# Stepwise mutation of a nanobody against a ribbon-helix-helix protein

Target, a ribbon-helix-helix domain-containing protein from Arenibaculum sp.: MTDPAREDGVRMPRSANPQSQVTRTVVVRGHRTSIRMESVFWHLIESISTTEGLGVDDLLSEIDARRGQLTLTAAVRVFAVTYFKDAPPPR

Starting nanobody: QVQLQESGGGLVQPGGSLRLSCAASGSLDNAFVVGWYRQAPGKQREPVAISINGRRTDYAEPVKGRFTISRDNAQNKVYLQMNSLKPEDTAVYYCWLLLEENLEFSWGQGTQVTVSS

Modelled complex:
Amino acid sequence: MTDPAREDGVRMPRSANPQSQVTRTVVVRGHRTSIRMESVFWHLIESISTTEGLGVDDLLSEIDARRGQLTLTAAVRVFAVTYFKDAPPPR
Amino acid sequence: QVQLQESGGGLVQPGGSLRLSCAASGSLDNAFVVGWYRQAPGKQREPVAISINGRRTDYAEPVKGRFTISRDNAQNKVYLQMNSLKPEDTAVYYCWLLLEENLEFSWGQGTQVTVSS
């Protein structure tokens, strides 16, 4: 049976486990900043970036612009969960 | 809070197949991401496969096309079907999950897979 959810354009992270905290320096709405979050969420962000055709910095900038009172990291986590819960199943 | 226990490991010849099972002590309805990782002797842990909210799966390059992750939420189980096994697949395999509600991780205890003649 073929798994229809498979997506060839996104790689699994190389880190030791999905809970490992990973810090990346990014540019968010014109400002250089560092974000520290779990490796699995970086994987989710990369996956969304690929699907939507947005660079990671651009995607993070859109999340930041809509975060309201959340921290950027909290907004990223909420966005990733909401994205995968609300979107139709991928082919 | 959720406890995980792997089973289905063992000794298998190159080219063989195994199906790993991961039993959860509670409901998988809150399991946003479920996954498998492995650790071979003397090596770092490495990811194998993840299932994101039942809608998307991703695989590590060495196992693409050979391994399939799946869920059975009715039985609170996660599976890893491993086909075309190679000696380099020899490792302890661990399942894990990330709960949606509070973003807490749970880890299994591991099951040994040995691929040898």

The target site combines a loop around Met12 and Pro18, a helix running from Val40 to Thr51, and a second helix bearing Val81, Phe84 and Lys85. Numbering is sequential along each chain and follows no antibody scheme. All structures and binding outcomes here are computed, not measured. Each step mutates the incumbent, the best design so far.

## 1. L98I and F105V

In CDR3, Leu98 rests on target Phe41, while Phe105 covers target Pro18, Gln19, Glu38 and Val40. Predicted target engagement falls sharply relative to the incumbent. No reliable pose emerges. Both replacements are β-branched and may fit poorly, but their effects cannot be separated.

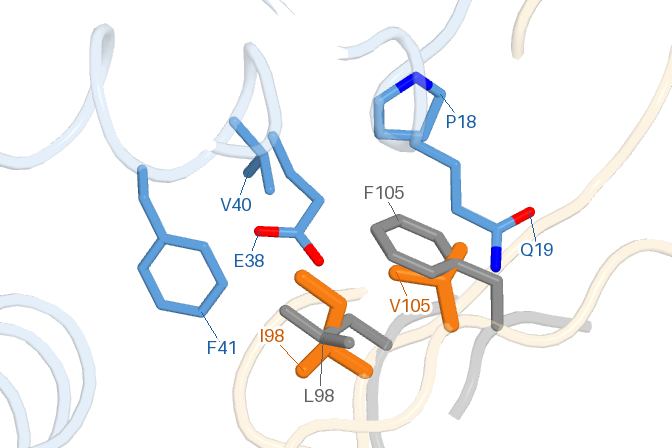
L98I and F105V near target Pro18, Val40 and Phe41, with old side chains gray, new ones orange and target residues blue. Throughout, dashed lines are the polar contacts of just the one model drawn; the discussion ignores those that don't recur across predictions.

## 2. F105L

Only Phe105 changes, giving up the ring that lies against target Pro18 and Val40. Judged against the incumbent, the variant's predicted hold is looser. Its placement is uncertain, suggesting that leucine's hydrophobicity cannot replace a broad, flat ring.

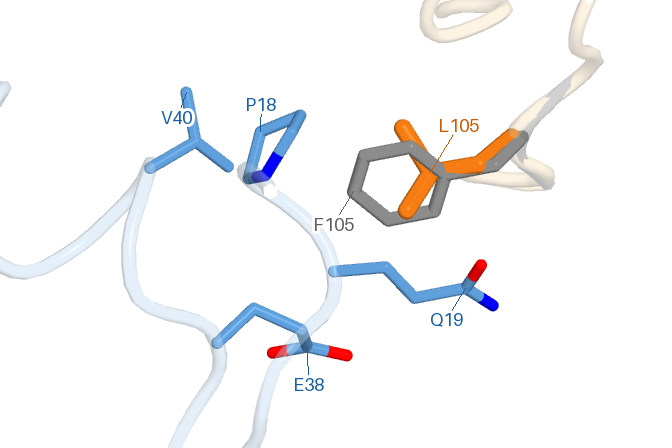
F105L laid onto the incumbent's pose, beside target Pro18, Gln19, Glu38 and Val40.

## 3. I52F

Ile52 of CDR2 sits against target Leu44 and Phe84. With I52F, the modelled interaction is undermined. Phenylalanine keeps those partners and also reaches target His43, so lost contact is not the explanation. The ring may crowd a space that isoleucine already fills.

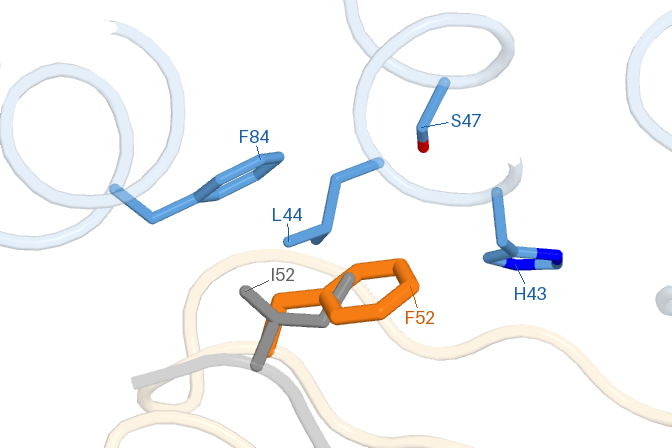
I52F among target His43, Leu44, Ser47 and Phe84.

## 4. F32G and I50R

Phe32 of CDR1 lies on target Leu44, Val81 and Phe84, and Ile50 of CDR2 touches target Met12 and His43. The pair reduces predicted engagement. The complex has no dependable pose. Glycine strips cover from a hydrophobic patch and arginine adds a long cation, so either could be responsible.

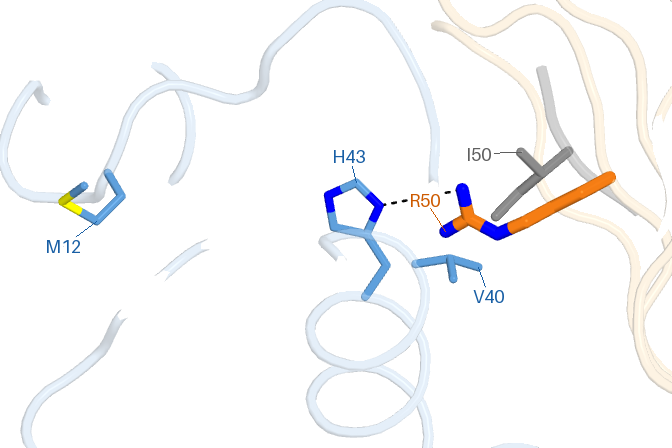
I50R near target Met12, Val40 and His43.

## 5. R56D and L98Q

Arg56 of CDR2 leans on and hydrogen-bonds to target Ser47, and Leu98 meets target Phe41. The variant's expected hold is far looser than the incumbent's. No trustworthy arrangement is found. Aspartate may be too short to reach the serine, and glutamine puts a polar amide at a nonpolar contact.

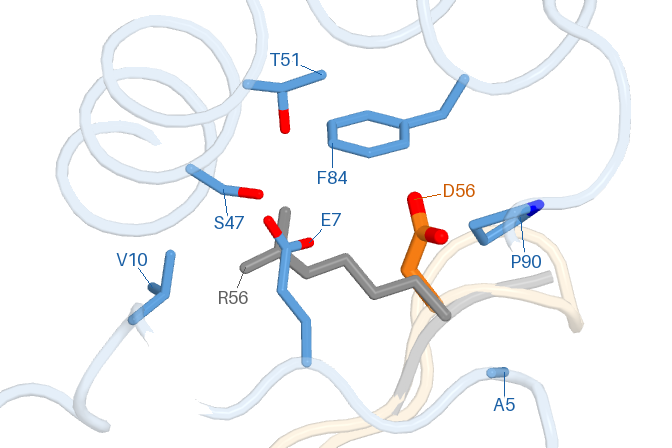
R56D laid onto the incumbent's pose, near target Ser47, Thr51 and Phe84.

## 6. V33F

Val33 of CDR1 makes a small hydrophobic contact with target Val40. V33F badly undermines the predicted interaction. The nanobody no longer settles convincingly, probably because there is too little room for a ring against this helix.

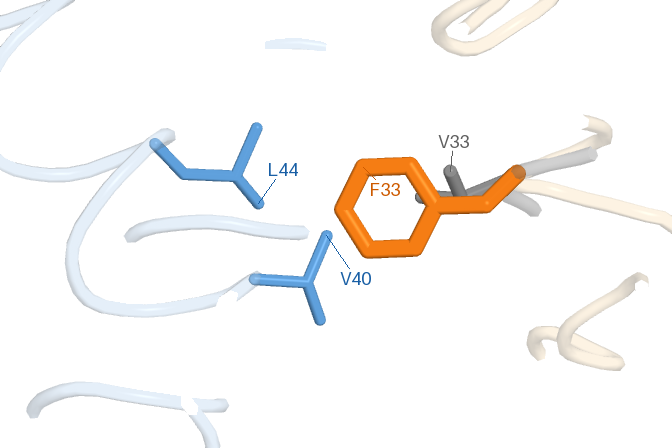
V33F facing target Val40 and Leu44.

## 7. R56L and D58E

These CDR2 residues both make hydrogen bonds, Arg56 to target Ser47 and Asp58 to target His43. Computed engagement is reduced relative to the incumbent. Glu58 keeps the histidine bond, Leu56 trades the serine for packing on target Phe84, and the binder's Ile50 loses His43. The missing serine bond is a plausible cause, though not an isolated one.

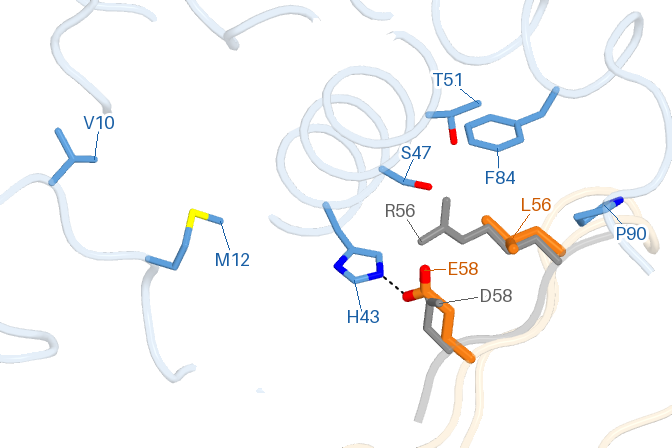
R56L and D58E near target His43, Ser47 and Phe84.

## 8. L98E and F105Y

Leu98 adjoins target Phe41, and Phe105 spans target Pro18, Gln19, Glu38 and Val40. Against the incumbent, the predicted hold is much looser. The pose is unresolved. Burying a carboxylate beside Phe41 would be costly, so this says little about whether tyrosine alone is tolerated.

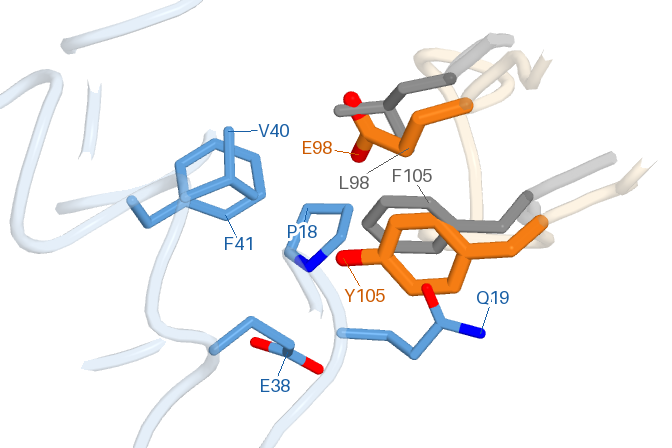
L98E and F105Y near target Pro18, Glu38, Val40 and Phe41.

## 9. L98F

Leu98, the partner of target Phe41, now changes alone. The modelled interaction is severely undermined. No credible pose remains, even though aromatic rings often pair well. Together with the earlier paired mutations, this suggests a position that needs leucine's shape as well as its hydrophobicity.

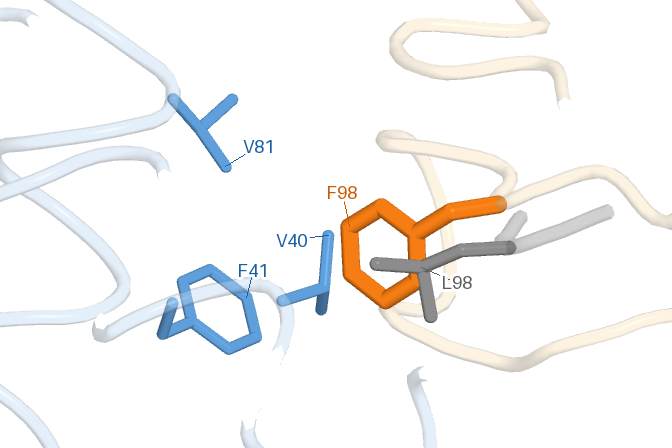
L98F beside target Val40, Phe41 and Val81.

## 10. I50E

Ile50 offers a nonpolar surface to target Met12 and His43. Predicted engagement with I50E is comparable to the incumbent's, and the mutation is not kept. Glutamate still touches Met12 and now hydrogen-bonds to His43. The binder's Tyr37 picks up target Ala16, Asn17 and Pro18, while its Val33, Arg56 and Asp58 lose packing. Gains and losses apparently cancel.

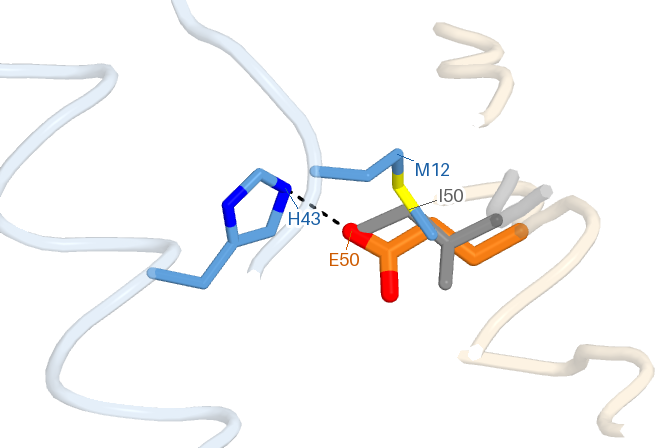
I50E with target Met12 and His43.

## 11. A31V and F32L

In CDR1, Ala31 has no steady partner, while Phe32 covers target Leu44, Val81 and Phe84. The expected hold is neither firmer nor looser, so the incumbent stays. Val31 also lacks a steady contact, and Leu32 retains only Val81. The binder's Val33 now reaches Leu44, perhaps compensating for the missing ring.

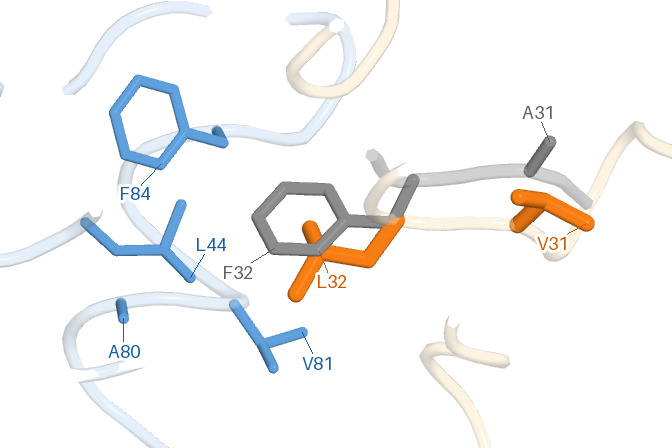
A31V and F32L near target Leu44, Val81 and Phe84.

## 12. I50V and F105L

Ile50 contacts target Met12 and His43, and Phe105 lies across target Pro18 and Val40. Shrinking both greatly undermines the predicted interaction. Neither new residue can be placed with confidence. F105L alone costs less in step 2, so the shorter valine probably adds to the loss.

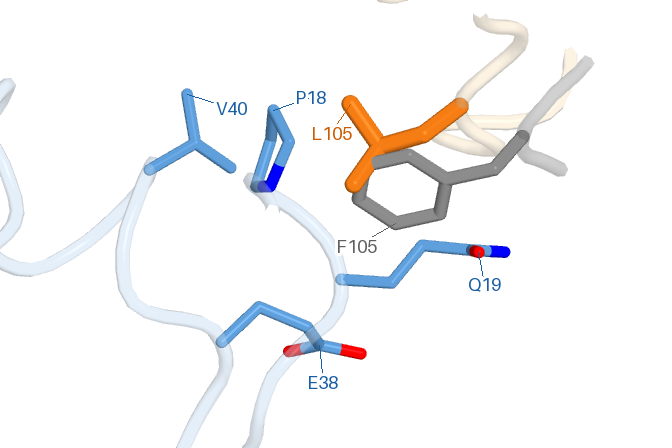
F105L against target Pro18, Gln19, Glu38 and Val40.

## 13. N53A

Asn53 of CDR2 hydrogen-bonds to the backbone of target Phe84. N53A improves predicted engagement and becomes the incumbent. Alanine packs against Phe84 instead. The binder's Arg55 gains a bond to the backbone of target Lys85, while Arg56 loses its packing on target Ser47. A smaller residue may let the loop seat better at the helix end.

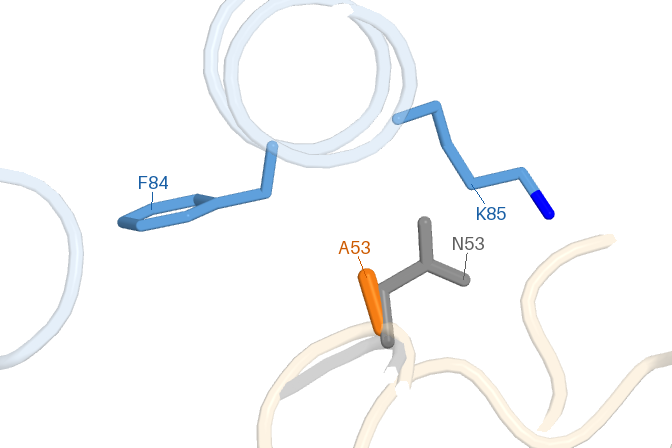
N53A beside target Phe84 and Lys85.

## 14. R55G and F105L

Arg55 bonds to the backbone of target Lys85 and Ala87, and Phe105 covers the patch around target Pro18. Judged against the new incumbent, the modelled hold is far looser. No clear pose is obtained. F105L is already unfavorable alone, and glycine may compound that by removing bonds and loosening CDR2.

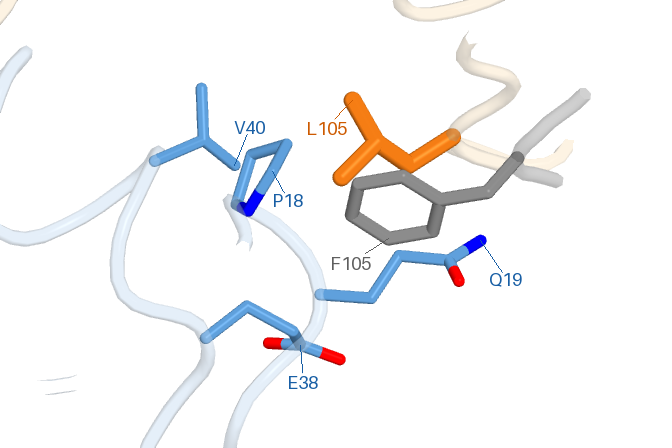
F105L near target Pro18, Gln19, Glu38 and Val40.

## 15. W96V

Trp96, at the base of CDR3, packs against target Pro18. With W96V, the computed interaction is heavily undermined. The binding mode becomes uncertain. Proline stacks well on aromatic faces, which valine lacks, and the tryptophan may also support the binder's own loop.

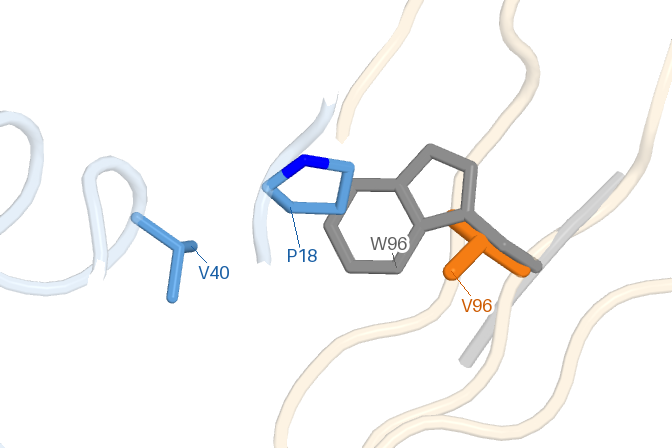
W96V near target Pro18 and Val40.

## 16. G54A and R55K

Gly54 has no steady target contact, and Arg55 bonds to the backbone of target Lys85 and Ala87. Predicted engagement improves, and both mutations are carried forward. Lys55 preserves those bonds and packs on Ala87, while Ala54 gains no regular partner. Lysine may fit the helix end better, or alanine may stiffen the turn; the step cannot tell which.

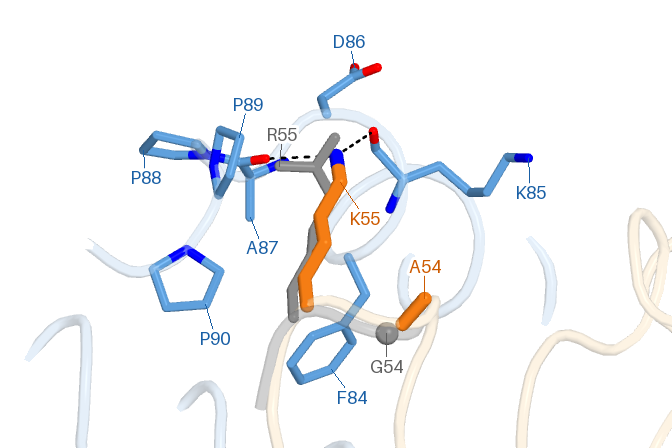
G54A and R55K near target Phe84, Lys85, Asp86 and Ala87.

## 17. V33P and K55E

Val33 touches target Val40, and Lys55 bonds to the backbone of target Lys85 and Ala87. The variant's predicted hold is much looser than the incumbent's. No convincing complex results. Glutamate's side chain cannot donate hydrogen bonds to carbonyls, and proline may distort CDR1, so blame remains unassigned.

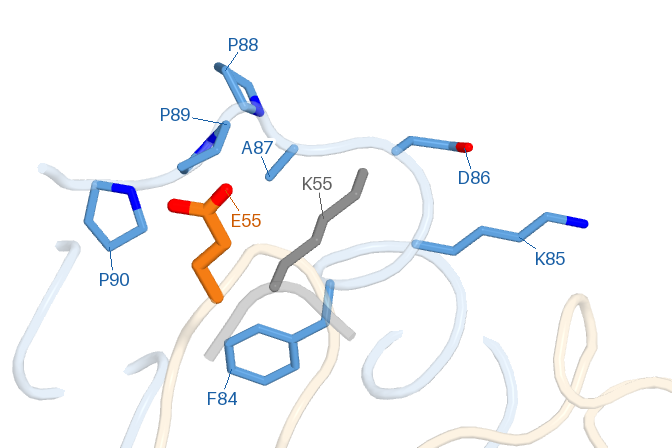
K55E near target Lys85, Asp86 and Ala87.

## 18. R56L

In the incumbent, Arg56 hydrogen-bonds to target Ser47 and Thr51. R56L alone strongly undermines the expected interaction. The pose is no longer dependable. Leucine cannot bond to either hydroxyl, and the need for a long polar side chain would also fit steps 5 and 7.

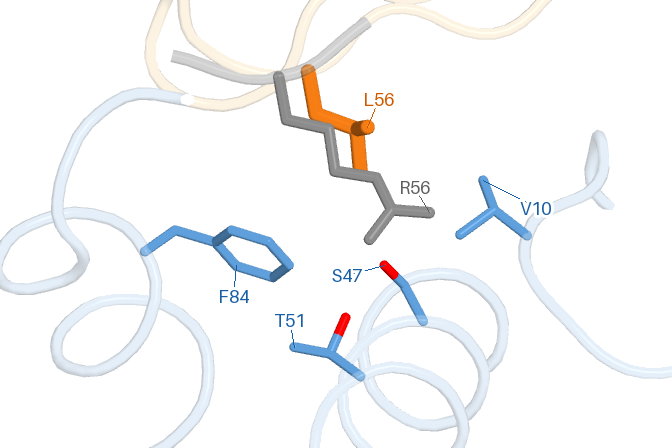
R56L near target Ser47, Thr51 and Phe84.

## 19. D58E and L103F

Asp58 bonds to and packs on target His43, while Leu103 of CDR3 touches target Phe41 and Arg77. Predicted engagement improves, and the pair is kept. Glu58 retains His43 and reaches target Met12. Phe103 keeps leucine's partners and extends to target Val78 and Val81. Elsewhere, the binder's Ala53 gains target Lys85 and its Val33 loses target Val40. Wider coverage probably helps, but neither mutation is tested alone.

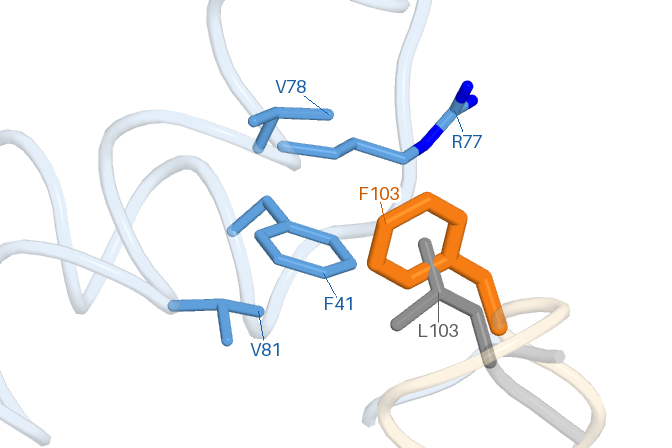
L103F among target Phe41, Arg77, Val78 and Val81.

## The resulting design

Best sequence overall: QVQLQESGGGLVQPGGSLRLSCAASGSLDNAFVVGWYRQAPGKQREPVAISIAAKRTEYAEPVKGRFTISRDNAQNKVYLQMNSLKPEDTAVYYCWLLLEENFEFSWGQGTQVTVSS

It carries N53A, G54A, R55K, D58E and L103F. Its predicted binding is far better than the starting nanobody's, with moderate confidence in the modelled interface.

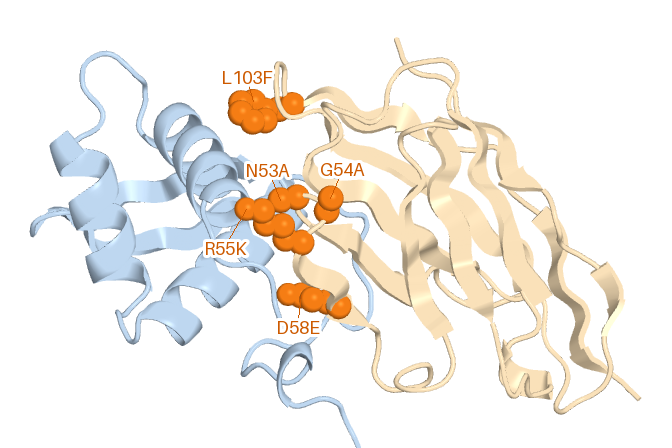
The final complex, with the target pale blue, the binder pale orange and side chains that differ from the start as orange spheres.

## What this target wants

The predictions favor closely fitted hydrophobic contacts. The binder's aromatic Trp96 and Phe105, alongside Trp107, cover the target loop around Pro18. Leu98 meets target Phe41, and Phe103 continues that coverage onto the second helix. Phe32 and Ile52 share target Leu44 and Phe84, although leucine at 32 is tolerated together with A31V.

Around this core, the models favor alanine at binder position 53 and long, positive hydrogen-bond donors at 55 and 56. Lys55 addresses the target backbone at Lys85 and Ala87, and Arg56 addresses target Ser47. An acidic residue at 58 pairs with target His43, and the binder's Glu100, never varied, forms a salt bridge with target Lys85.

The predictions argue against phenylalanine at binder positions 33, 52 and 98, against shrinking the aromatics at 96 and 105, and against a nonpolar residue at 56.